Side chains at the interface of a minibinder and an XRE family regulator

The starting design is a helical minibinder of 89 residues, modelled with its second and fourth helices lying against its target, a bacterial XRE family transcriptional regulator. Every structure and every effect on binding described here comes from computation, not experiment.

Target sequence: MIRIPSNRTPPHPGEMLLEEFLIPMNLTQRDLADAIHVPYQHINGIVNGRCNITPSTALRLPKFFGMSADFWMNVQVRWDSFYEILDKN

Starting design: MKKLLKKFRKLLKELRKLAKEVLKLDPDDTTASIFLEALEGPGPGKGVDDIYENAEEAVENGNIKQFKFMKKFKSKTFKRISKKLKKLQ

This is the structural model for those sequences.
């Protein structure tokens, strides 16, 4: 029997970036943008859920945080999969 | 630098174990789920070994500041998940 997960929506990649990476490390969105050489508005768009993580950003984030390259793409897939499950119901 | 890399690998293994312990008690915990996904993986592109190899590459390329940041991030994540486990016990 498949257990129903909690009623909480899984975090968008941007929410995860903010809540699990930036805030705990006391980094601002501008600090991150400067560190990976992207415009501030790009990071802000991701964090606020207006933009998906692009392949270019997904490649730069692992160098900064020490994560695997596919981690951020897997986070995006998990978000998209949750949305797909909702559509089927 | 070998000693530091060995300690980093040990930290990653302990973090994986710690995340598993939290998820046994609270399967809906977001932080533990996120970092277990990053650390777990039977495939060659995931898991502790993949992250360790990225850190080893950073050290070999002279990116010591980047390695120290990776270590700090994982150490903070370990502390955050340890607090969650203590509250669940």
């Amino acid at each position: 029997m498949i257990r129903i997960p909690s009623n909480r929506t899984p975090p968008h990649p941007g929410e995860m970036l903010l809540e699990e990476f930036l805030i705990p490390m006391n980094l601002t969105q501008r600090d991150l943008a400067d560190a990976i050489h992207v415009p501030y508005q790009h990071i802000n768009g991701i964090v606020n859920g207006r933009c998906n993580i692009t392949p270019s950003t997904a490649l730069r984030l692992p160098k900064f945080f020490g994560m695997s390259a596919d981690f951020w793409m897997n986070v995006q897939v998990r978000w998209d999969s949750f949305y797909e499950i909702l559509d089927k119901n | 630098m070998k000693k530091l890399l060995k300690k980093f690998r040990k930290l990653l293994k302990e973090l994986r174990k710690l995340a598993k312990e939290v998820l046994k008690l609270d399967p809906d915990d977001t932080t533990a789920s996120i970092f277990l996904e990053a650390l777990e993986g039977p495939g060659p592109g995931k898991g502790v070994d993949d992250i360790y190899e990225n850190a080893e590459e950073a050290v070999e390329n002279g990116n010591i500041k980047q390695f120290k940041f990776m270590k700090k991030f994982k150490s903070k994540t370990f502390k955050r998940i340890s607090k969650k486990l203590k509250k669940l016990q």

Target residues are always marked as such; all others belong to the binder. On helix 2, Ile34, Phe35 and Ala38 cover a hydrophobic patch formed by target Met16, Phe21, Met67 and Phe71. Beside them, Thr31 hydrogen-bonds to target Glu20, and Glu37 forms a salt bridge with target Arg78.

On helix 4, Phe69 and Phe73 together rest against target Phe21, Met25, Leu27, Phe64 and Phe65. Gln66, Lys76 and Arg80 hydrogen-bond to the target's backbone.

Each mutant is made from, and compared with, the best design so far, called the reference. At first this is the starting design.

1. What does swapping Ile51 to Leu and Arg80 to Ile do to affinity for the target? Prediction: It reduces it sharply. In the reference, Arg80 forms a salt bridge with target Glu20 and hydrogen-bonds to its backbone, while Ile51 only grazes the target. An isoleucine side chain can make neither bond, a plausible cause, but the mutant has no reliable bound model in which to check. The reference stands.

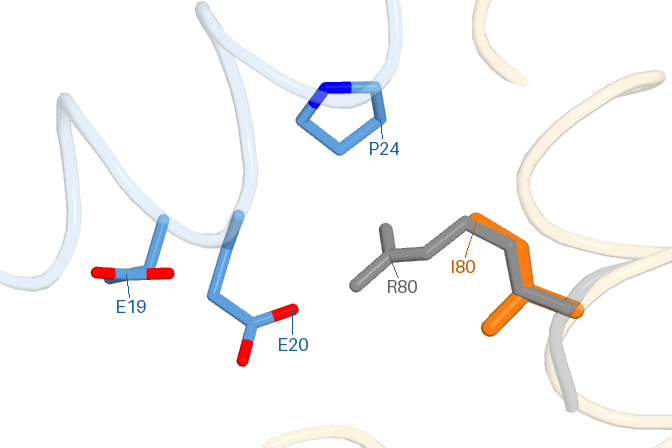
Arg80 to Ile, overlaid on the reference pose near target Glu19, Glu20 and Pro24, with the old side chain gray, the new one orange and target residues blue. In every panel, a dashed line is a polar contact in that particular model; a bond that most other predictions lack is treated as absent in the text.

2. How do Asp50 to Lys and Met70 to Gln affect recognition of the target? Prediction: Recognition suffers badly. Asp50 sits at the edge of the interface by target Ser68, and Met70 lies against target Gly66. The mutant cannot be placed with confidence, so either the charge reversal or the polar replacement for methionine could be responsible. Neither swap is kept.

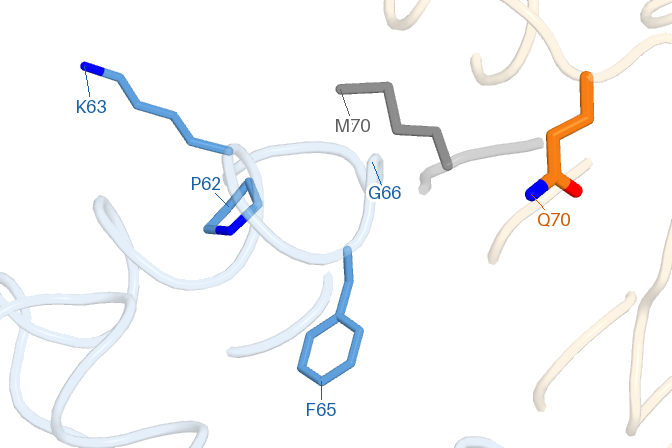
Met70 to Gln, overlaid on the reference pose near target Pro62, Lys63, Phe65 and Gly66.

3. What do Thr31 to Glu and Ile51 to Thr do to the strength of the complex? Prediction: They weaken it greatly. No dependable binding arrangement emerges. Thr31 hydrogen-bonds to target Glu20 in the reference, so glutamate here probably brings like charges together. A more polar residue at 51, near target Gly66, may add to the cost. Both swaps are dropped.

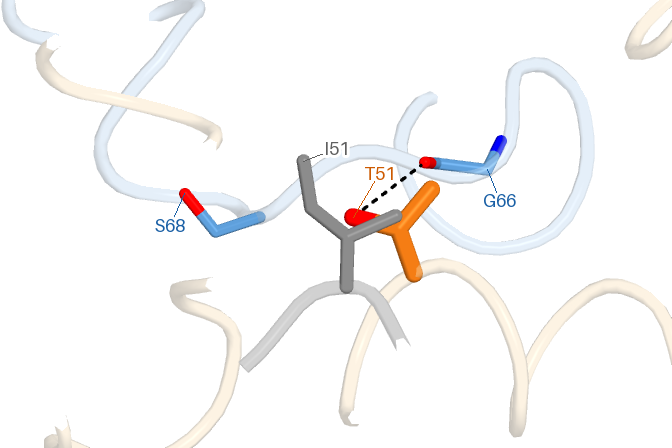
Ile51 to Thr, beside target Gly66 and Ser68.

4. Is binding lower or higher after Gly45 to Lys and Gln66 to Asn? Prediction: Higher. Gln66 hydrogen-bonds to the backbone of target Lys63 and Phe64, whereas the shorter Asn66 only brushes that lysine. Position 45 makes no lasting contact either way. Elsewhere, Asn54 gains a hydrogen bond to the backbone of target Gly66, Asp28 meets target Arg8 and Phe73 reaches target Met67, while Arg80 loses its backbone bond. The binder may be settling into a better fit. This mutant becomes the reference.

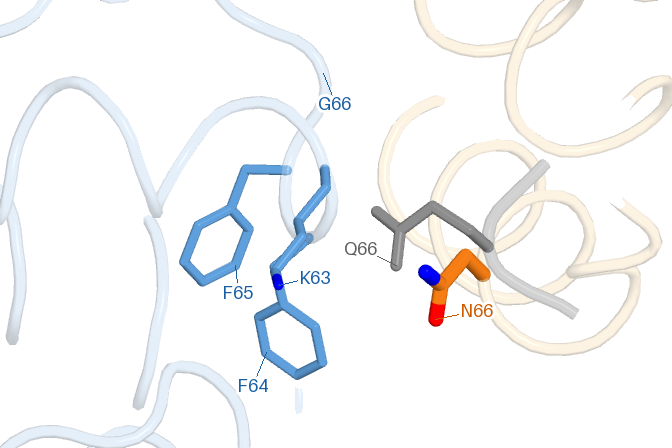
Gln66 to Asn, beside target Lys63, Phe64, Phe65 and Gly66.

5. After Pro27 to Trp, Thr30 to Phe and Asn54 to Tyr, does the binder bind more or less avidly? Prediction: Far less avidly, it seems. Pro27 and Thr30 have little or no contact to lose, but Asn54 bonds to the backbone of target Gly66. Losing that bond or crowding the interface with rings could explain the drop, though there is no trustworthy pose to consult. The reference is unchanged.

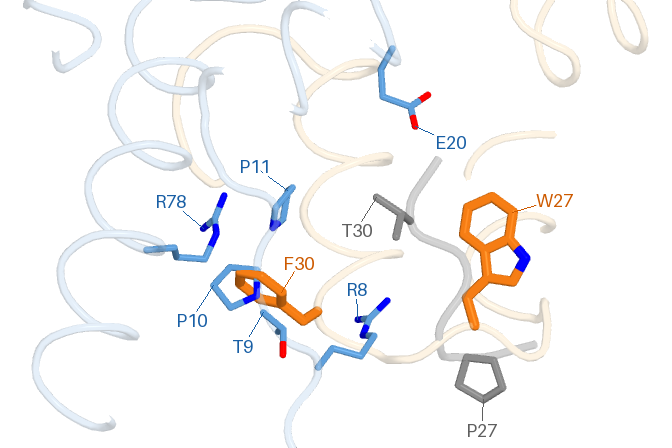
Thr30 to Phe and Pro27 to Trp, overlaid on the reference pose near target Arg8, Pro11, Glu20 and Arg78.

6. What happens to affinity with Ser33 to Glu, Phe69 to Leu and Phe73 to Arg? Prediction: It falls steeply. Ser33 makes no stable contact, but both phenylalanines press against target Met25, Phe65 and their neighbours. Leucine offers less surface, and arginine would bring charge into an oily patch. These are likely costs, although the mutant's placement is uncertain. None of the swaps is retained.

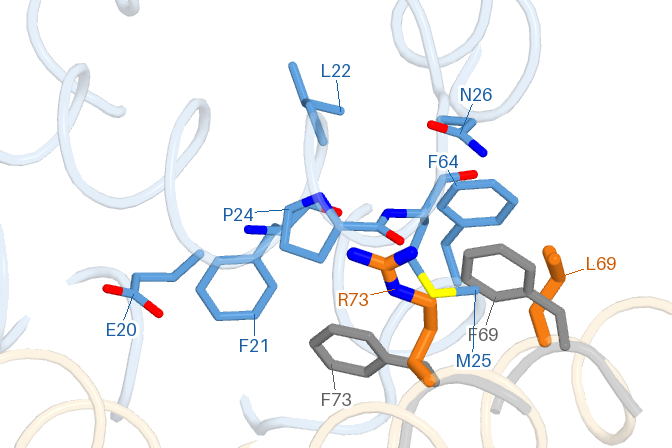
Phe73 to Arg and Phe69 to Leu, overlaid on the reference pose near target Phe21, Met25 and Phe64.

7. What is the effect of Arg9 to Lys, Lys65 to Glu and Lys74 to Phe on recognition? Prediction: Recognition improves greatly. Lys74 hardly reaches target Phe65 and Met67, whereas Phe74 nestles against both. Some contacts lapse: Asp28 with target Arg8, Phe73 with target Met67, and Lys76 with target Met25. Positions 9 and 65 stay out of the interface, so the new ring's hydrophobic fit is the likeliest explanation, though it is not tested alone. All three swaps enter the new reference.

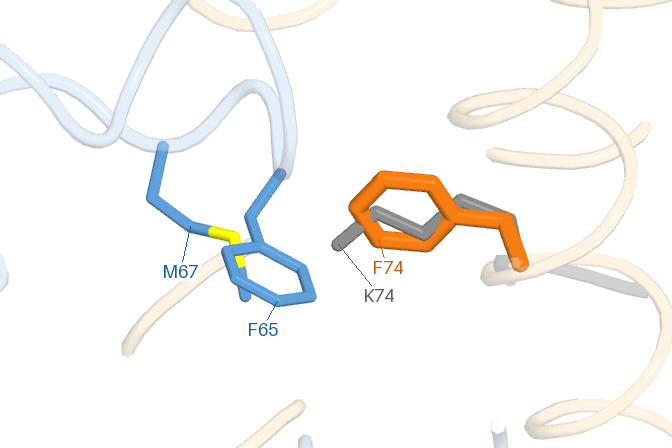
Lys74 to Phe, beside target Phe65 and Met67.

8. How does the strength of the complex respond to Asp28 to Asn, Ile34 to Pro and Asn54 to Ala? Prediction: It is much weakened. In the reference, Ile34 sits among target Pro11, Met16, Glu20 and Phe71, while Asp28 and Asn54 hydrogen-bond to target Ser6 and Gly66, respectively. Proline probably distorts helix 2, and alanine has no side-chain group to bond with. The mutant finds no convincing pose and is set aside.

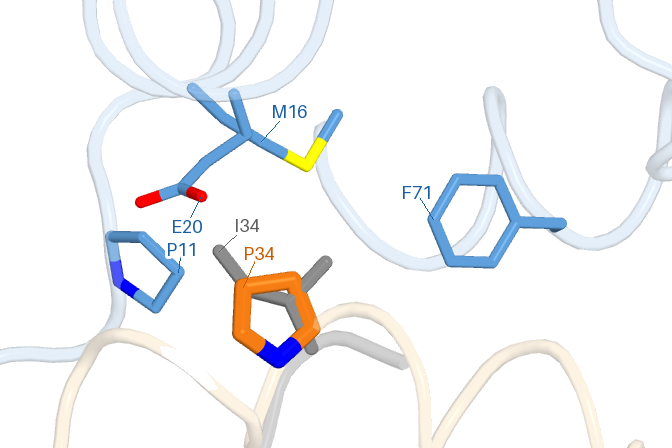
Ile34 to Pro, overlaid on the reference pose near target Pro11, Met16, Glu20 and Phe71.

9. Do Ile34 to Val, Ala38 to Gln and Pro42 to Glu leave binding lower or higher? Prediction: Much lower. The smaller Val34 no longer reaches target Pro11 or Glu20. Gln38 gains hydrogen bonds to target Ser68 but leaves target Phe71, and position 42 loses a faint contact. Asp50 and Ile51 also lose packing. The new bonds apparently cannot repay the poorer fit, and the reference stays.

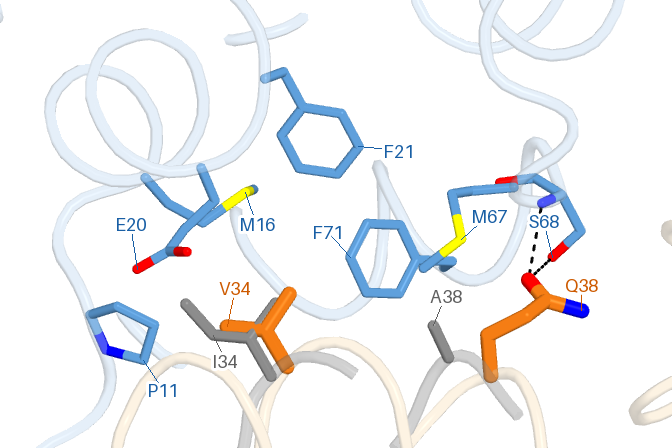
Ile34 to Val and Ala38 to Gln, with target Pro11, Met16, Met67, Ser68 and Phe71.

10. With Ser33 to Thr, Ile51 to Ala and Asn54 to Ala, is the target bound more or less avidly? Prediction: Much less avidly. Ile51 rests on target Gly66 and Met67, while Asn54 rests on target Pro62 and bonds to the backbone of target Gly66. The alanines only skim this surface, and position 33 remains out of contact, which suggests that helix 3 supplies real support. The swaps are discarded.

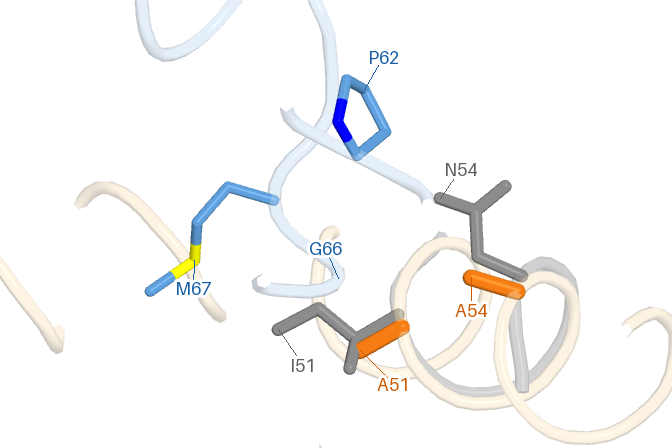
Asn54 to Ala and Ile51 to Ala, beside target Pro62, Gly66 and Met67.

11. What do Thr31 to Arg, Phe35 to Lys and Phe74 to Tyr do to affinity? Prediction: They reduce it. Arg31 and Lys35 form salt bridges with target Glu20, and Tyr74 hydrogen-bonds to the backbone of target Phe65. However, position 35 loses target Phe21, and both 35 and 74 lose target Met67. Polar bonds seem a poor trade for covering these hydrophobic residues. The reference holds.

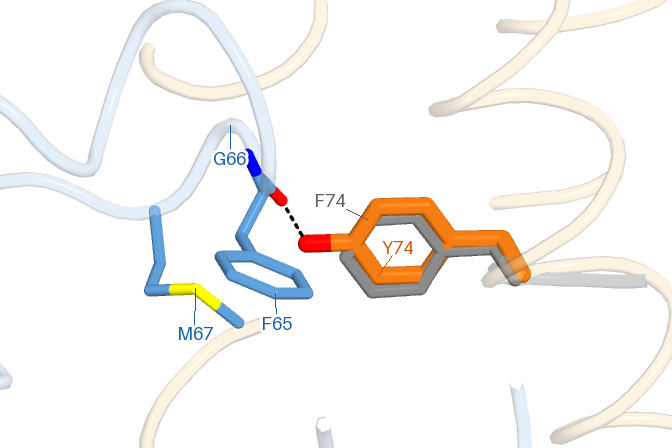
Phe74 to Tyr, beside target Phe65, Gly66 and Met67.

12. How well is the target recognised after Asn54 to Tyr and Phe69 to Ser? Prediction: Recognition suffers severely. Tyr54 still meets target Pro62 but lacks asparagine's bond to the target's backbone. Small, polar Ser69 keeps target Phe64 while giving up target Met25, Leu27 and Phe65. Asp50 and Ile51 lose packing too. Both swaps plausibly contribute, and neither goes forward.

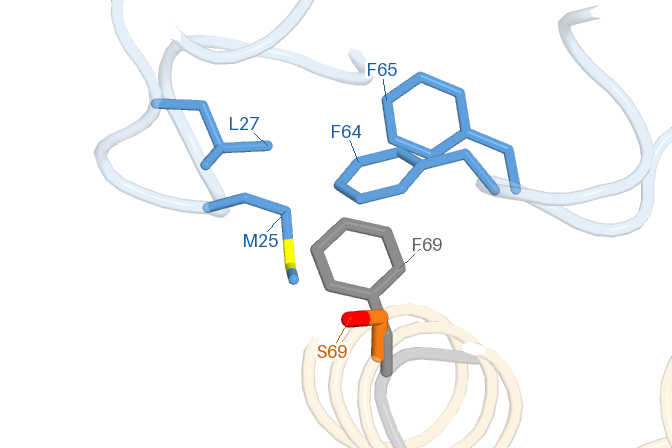
Phe69 to Ser, with target Met25, Leu27, Phe64 and Phe65.

13. What do Asp29 to Asn, Pro44 to Gly and Asn66 to Gln do to the strength of the complex? Prediction: They weaken it. Gln66 regains a hydrogen bond to the backbone of target Lys63, and loop positions 29 and 44 stay out of contact, so the contacts do not explain the loss. As in mutant 4, the design with Asn66 does better, but loop swaps accompany both comparisons. The reference is retained.

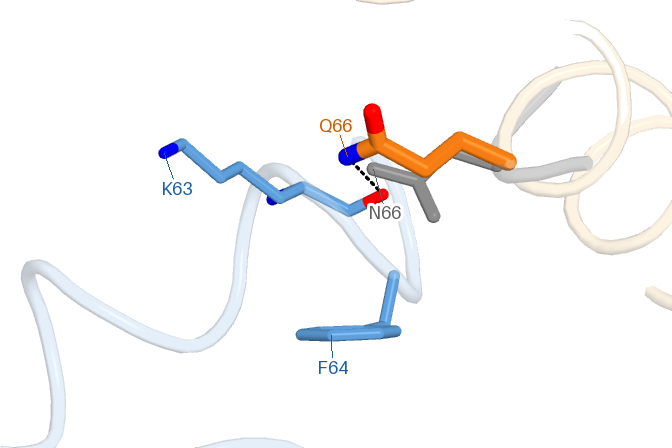
Asn66 to Gln, beside target Lys63 and Phe64.

14. Is binding lower or higher after Phe69 to Met and Lys72 to Gln? Prediction: Far lower. Met69 retains only target Phe64 from the patch the ring covers, and Gln72 loosens the contact that lysine makes with target Met25. Phe35 also loses target Met67, although Phe73 and Lys76 pick up contacts. Hydrophobicity alone may be insufficient at 69 without a broad, flat shape. Neither swap is adopted.

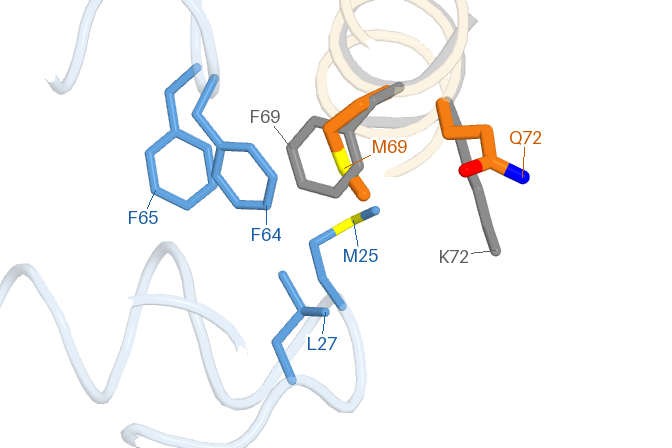
Phe69 to Met and Lys72 to Gln, with target Met25, Leu27, Phe64 and Phe65.

15. After Thr31 to Val, Ser33 to Gln and Glu37 to Gln, does the binder hold on more or less avidly? Prediction: Less avidly, it seems. Val31 lacks the hydroxyl that bonds to target Glu20. Gln37 meets target Phe71 but turns the salt bridge with target Arg78 into a hydrogen bond, and position 33 remains uninvolved. Weaker polar anchoring probably outweighs new packing by Pro42. The reference stands.

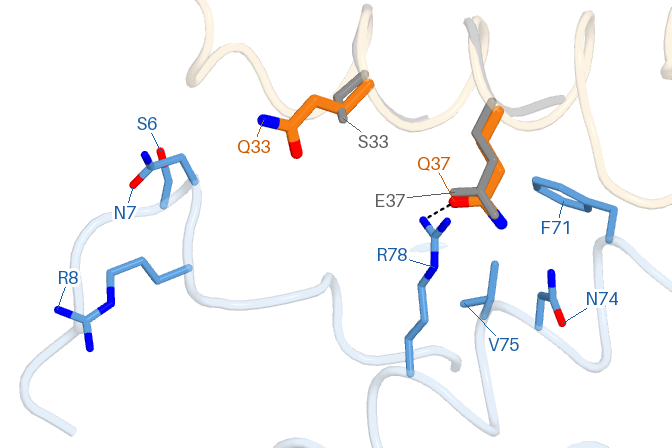
Glu37 to Gln and Ser33 to Gln, with target Ser6, Phe71, Asn74 and Arg78.

16. How does affinity respond to Phe35 to Leu and Asn66 to Met? Prediction: It drops sharply. In the reference, Phe35 spans target Glu20, Phe21 and Met67, while Asn66 lightly touches target Lys63 and Phe64. Leucine may underfill the ring's space, and methionine may be too long at 66, but the bound model is too uncertain to tell. Both swaps are dropped.

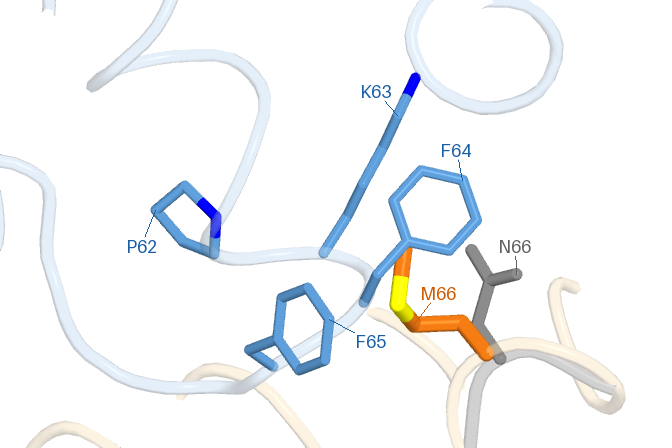
Asn66 to Met, overlaid on the reference pose near target Pro62, Lys63, Phe64 and Phe65.

17. What effect do Met70 to Gln and Phe74 to Lys have on recognition? Prediction: Recognition suffers heavily. Met70 now lies against target Lys63, and Phe74 covers target Phe65 and Met67; without them, no reliable complex appears. This fits the proposed value of Phe74, but Met70 to Gln also occurs in mutant 2 and may share the blame. The reference is unchanged.

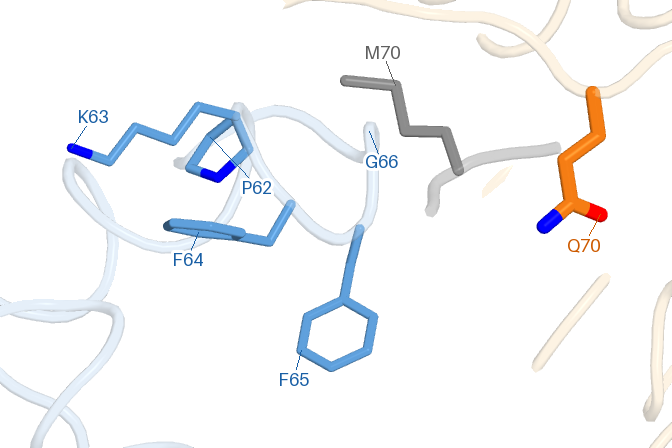
Met70 to Gln, overlaid on the reference pose near target Pro62, Lys63, Phe64 and Gly66.

18. What happens to the strength of the complex with Ile51 to Arg and Phe69 to Tyr? Prediction: It falls greatly. Arg51 keeps contact with target Met67 and bonds to the backbone of target Gly66, and Asp28 gains a salt bridge with target Arg8. Yet Tyr69 merely grazes target Met25 and Phe64, and Asp50 and Met70 lose their packing. The added hydroxyl may be unwelcome in the hydrophobic site that Phe69 fills. The mutant is set aside.

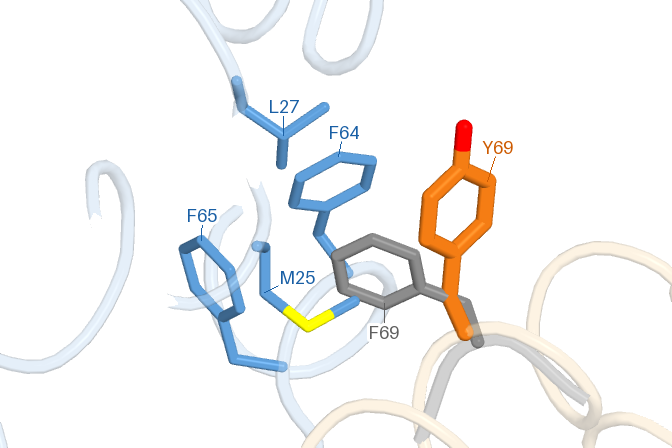
Phe69 to Tyr, with target Met25, Leu27, Phe64 and Phe65.

19. Is binding lower or higher with Pro27 to Trp, Asp50 to Phe and Ile51 to Glu? Prediction: Much lower. Pro27 has no stable partner, but Asp50 leans on target Ser68, and Ile51 on target Gly66 and Met67. Bulk at 50 or charge at 51 could unseat helix 3, although no dependable pose is available to confirm it. The reference stays.

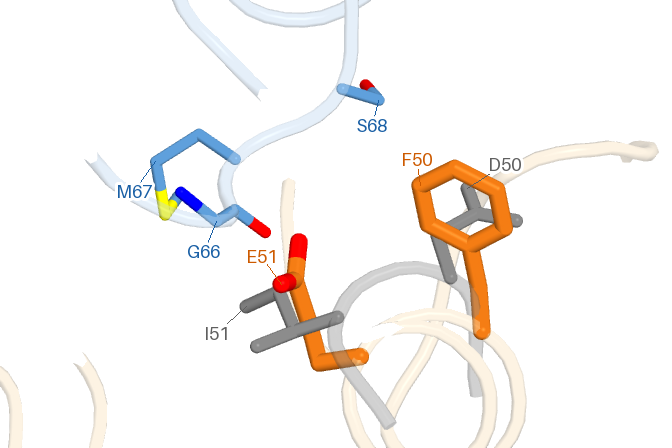
Ile51 to Glu and Asp50 to Phe, beside target Gly66, Met67 and Ser68.

The best design overall is mutant 7, which is predicted to bind far better than the start. It carries Gly45 to Lys and Gln66 to Asn from mutant 4, together with Arg9 to Lys, Lys65 to Glu and Lys74 to Phe.

Final design: MKKLLKKFKKLLKELRKLAKEVLKLDPDDTTASIFLEALEGPGPKKGVDDIYENAEEAVENGNIENFKFMKKFFSKTFKRISKKLKKLQ

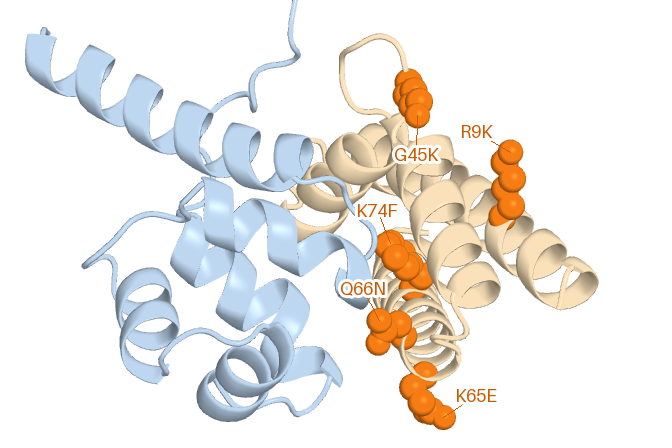
The whole final complex, with the target pale blue, the binder pale orange and the side chains that differ from the start as orange spheres.

What does this target want from a binder? Every mutant combines swaps, so preferences at single positions are inferences. Above all, the predictions favor well-fitted cover for its hydrophobic surface. That means phenylalanine at 69 against target Met25, Leu27, Phe64 and Phe65, with further phenylalanines at 35, 73 and 74 around target Phe21, Phe65 and Met67. Isoleucines at 34 and 51 and a small alanine at 38 complete the layer.

Around this core, the predictions favor matched polar partners: Thr31 and Arg80 for target Glu20, Glu37 for target Arg78, and Asn54 for the backbone of target Gly66. More tentatively, they favor the short asparagine at 66. They argue against proline within helix 2, negative charge facing target Glu20, and smaller or more polar replacements in the core, even when those bring new hydrogen bonds or salt bridges.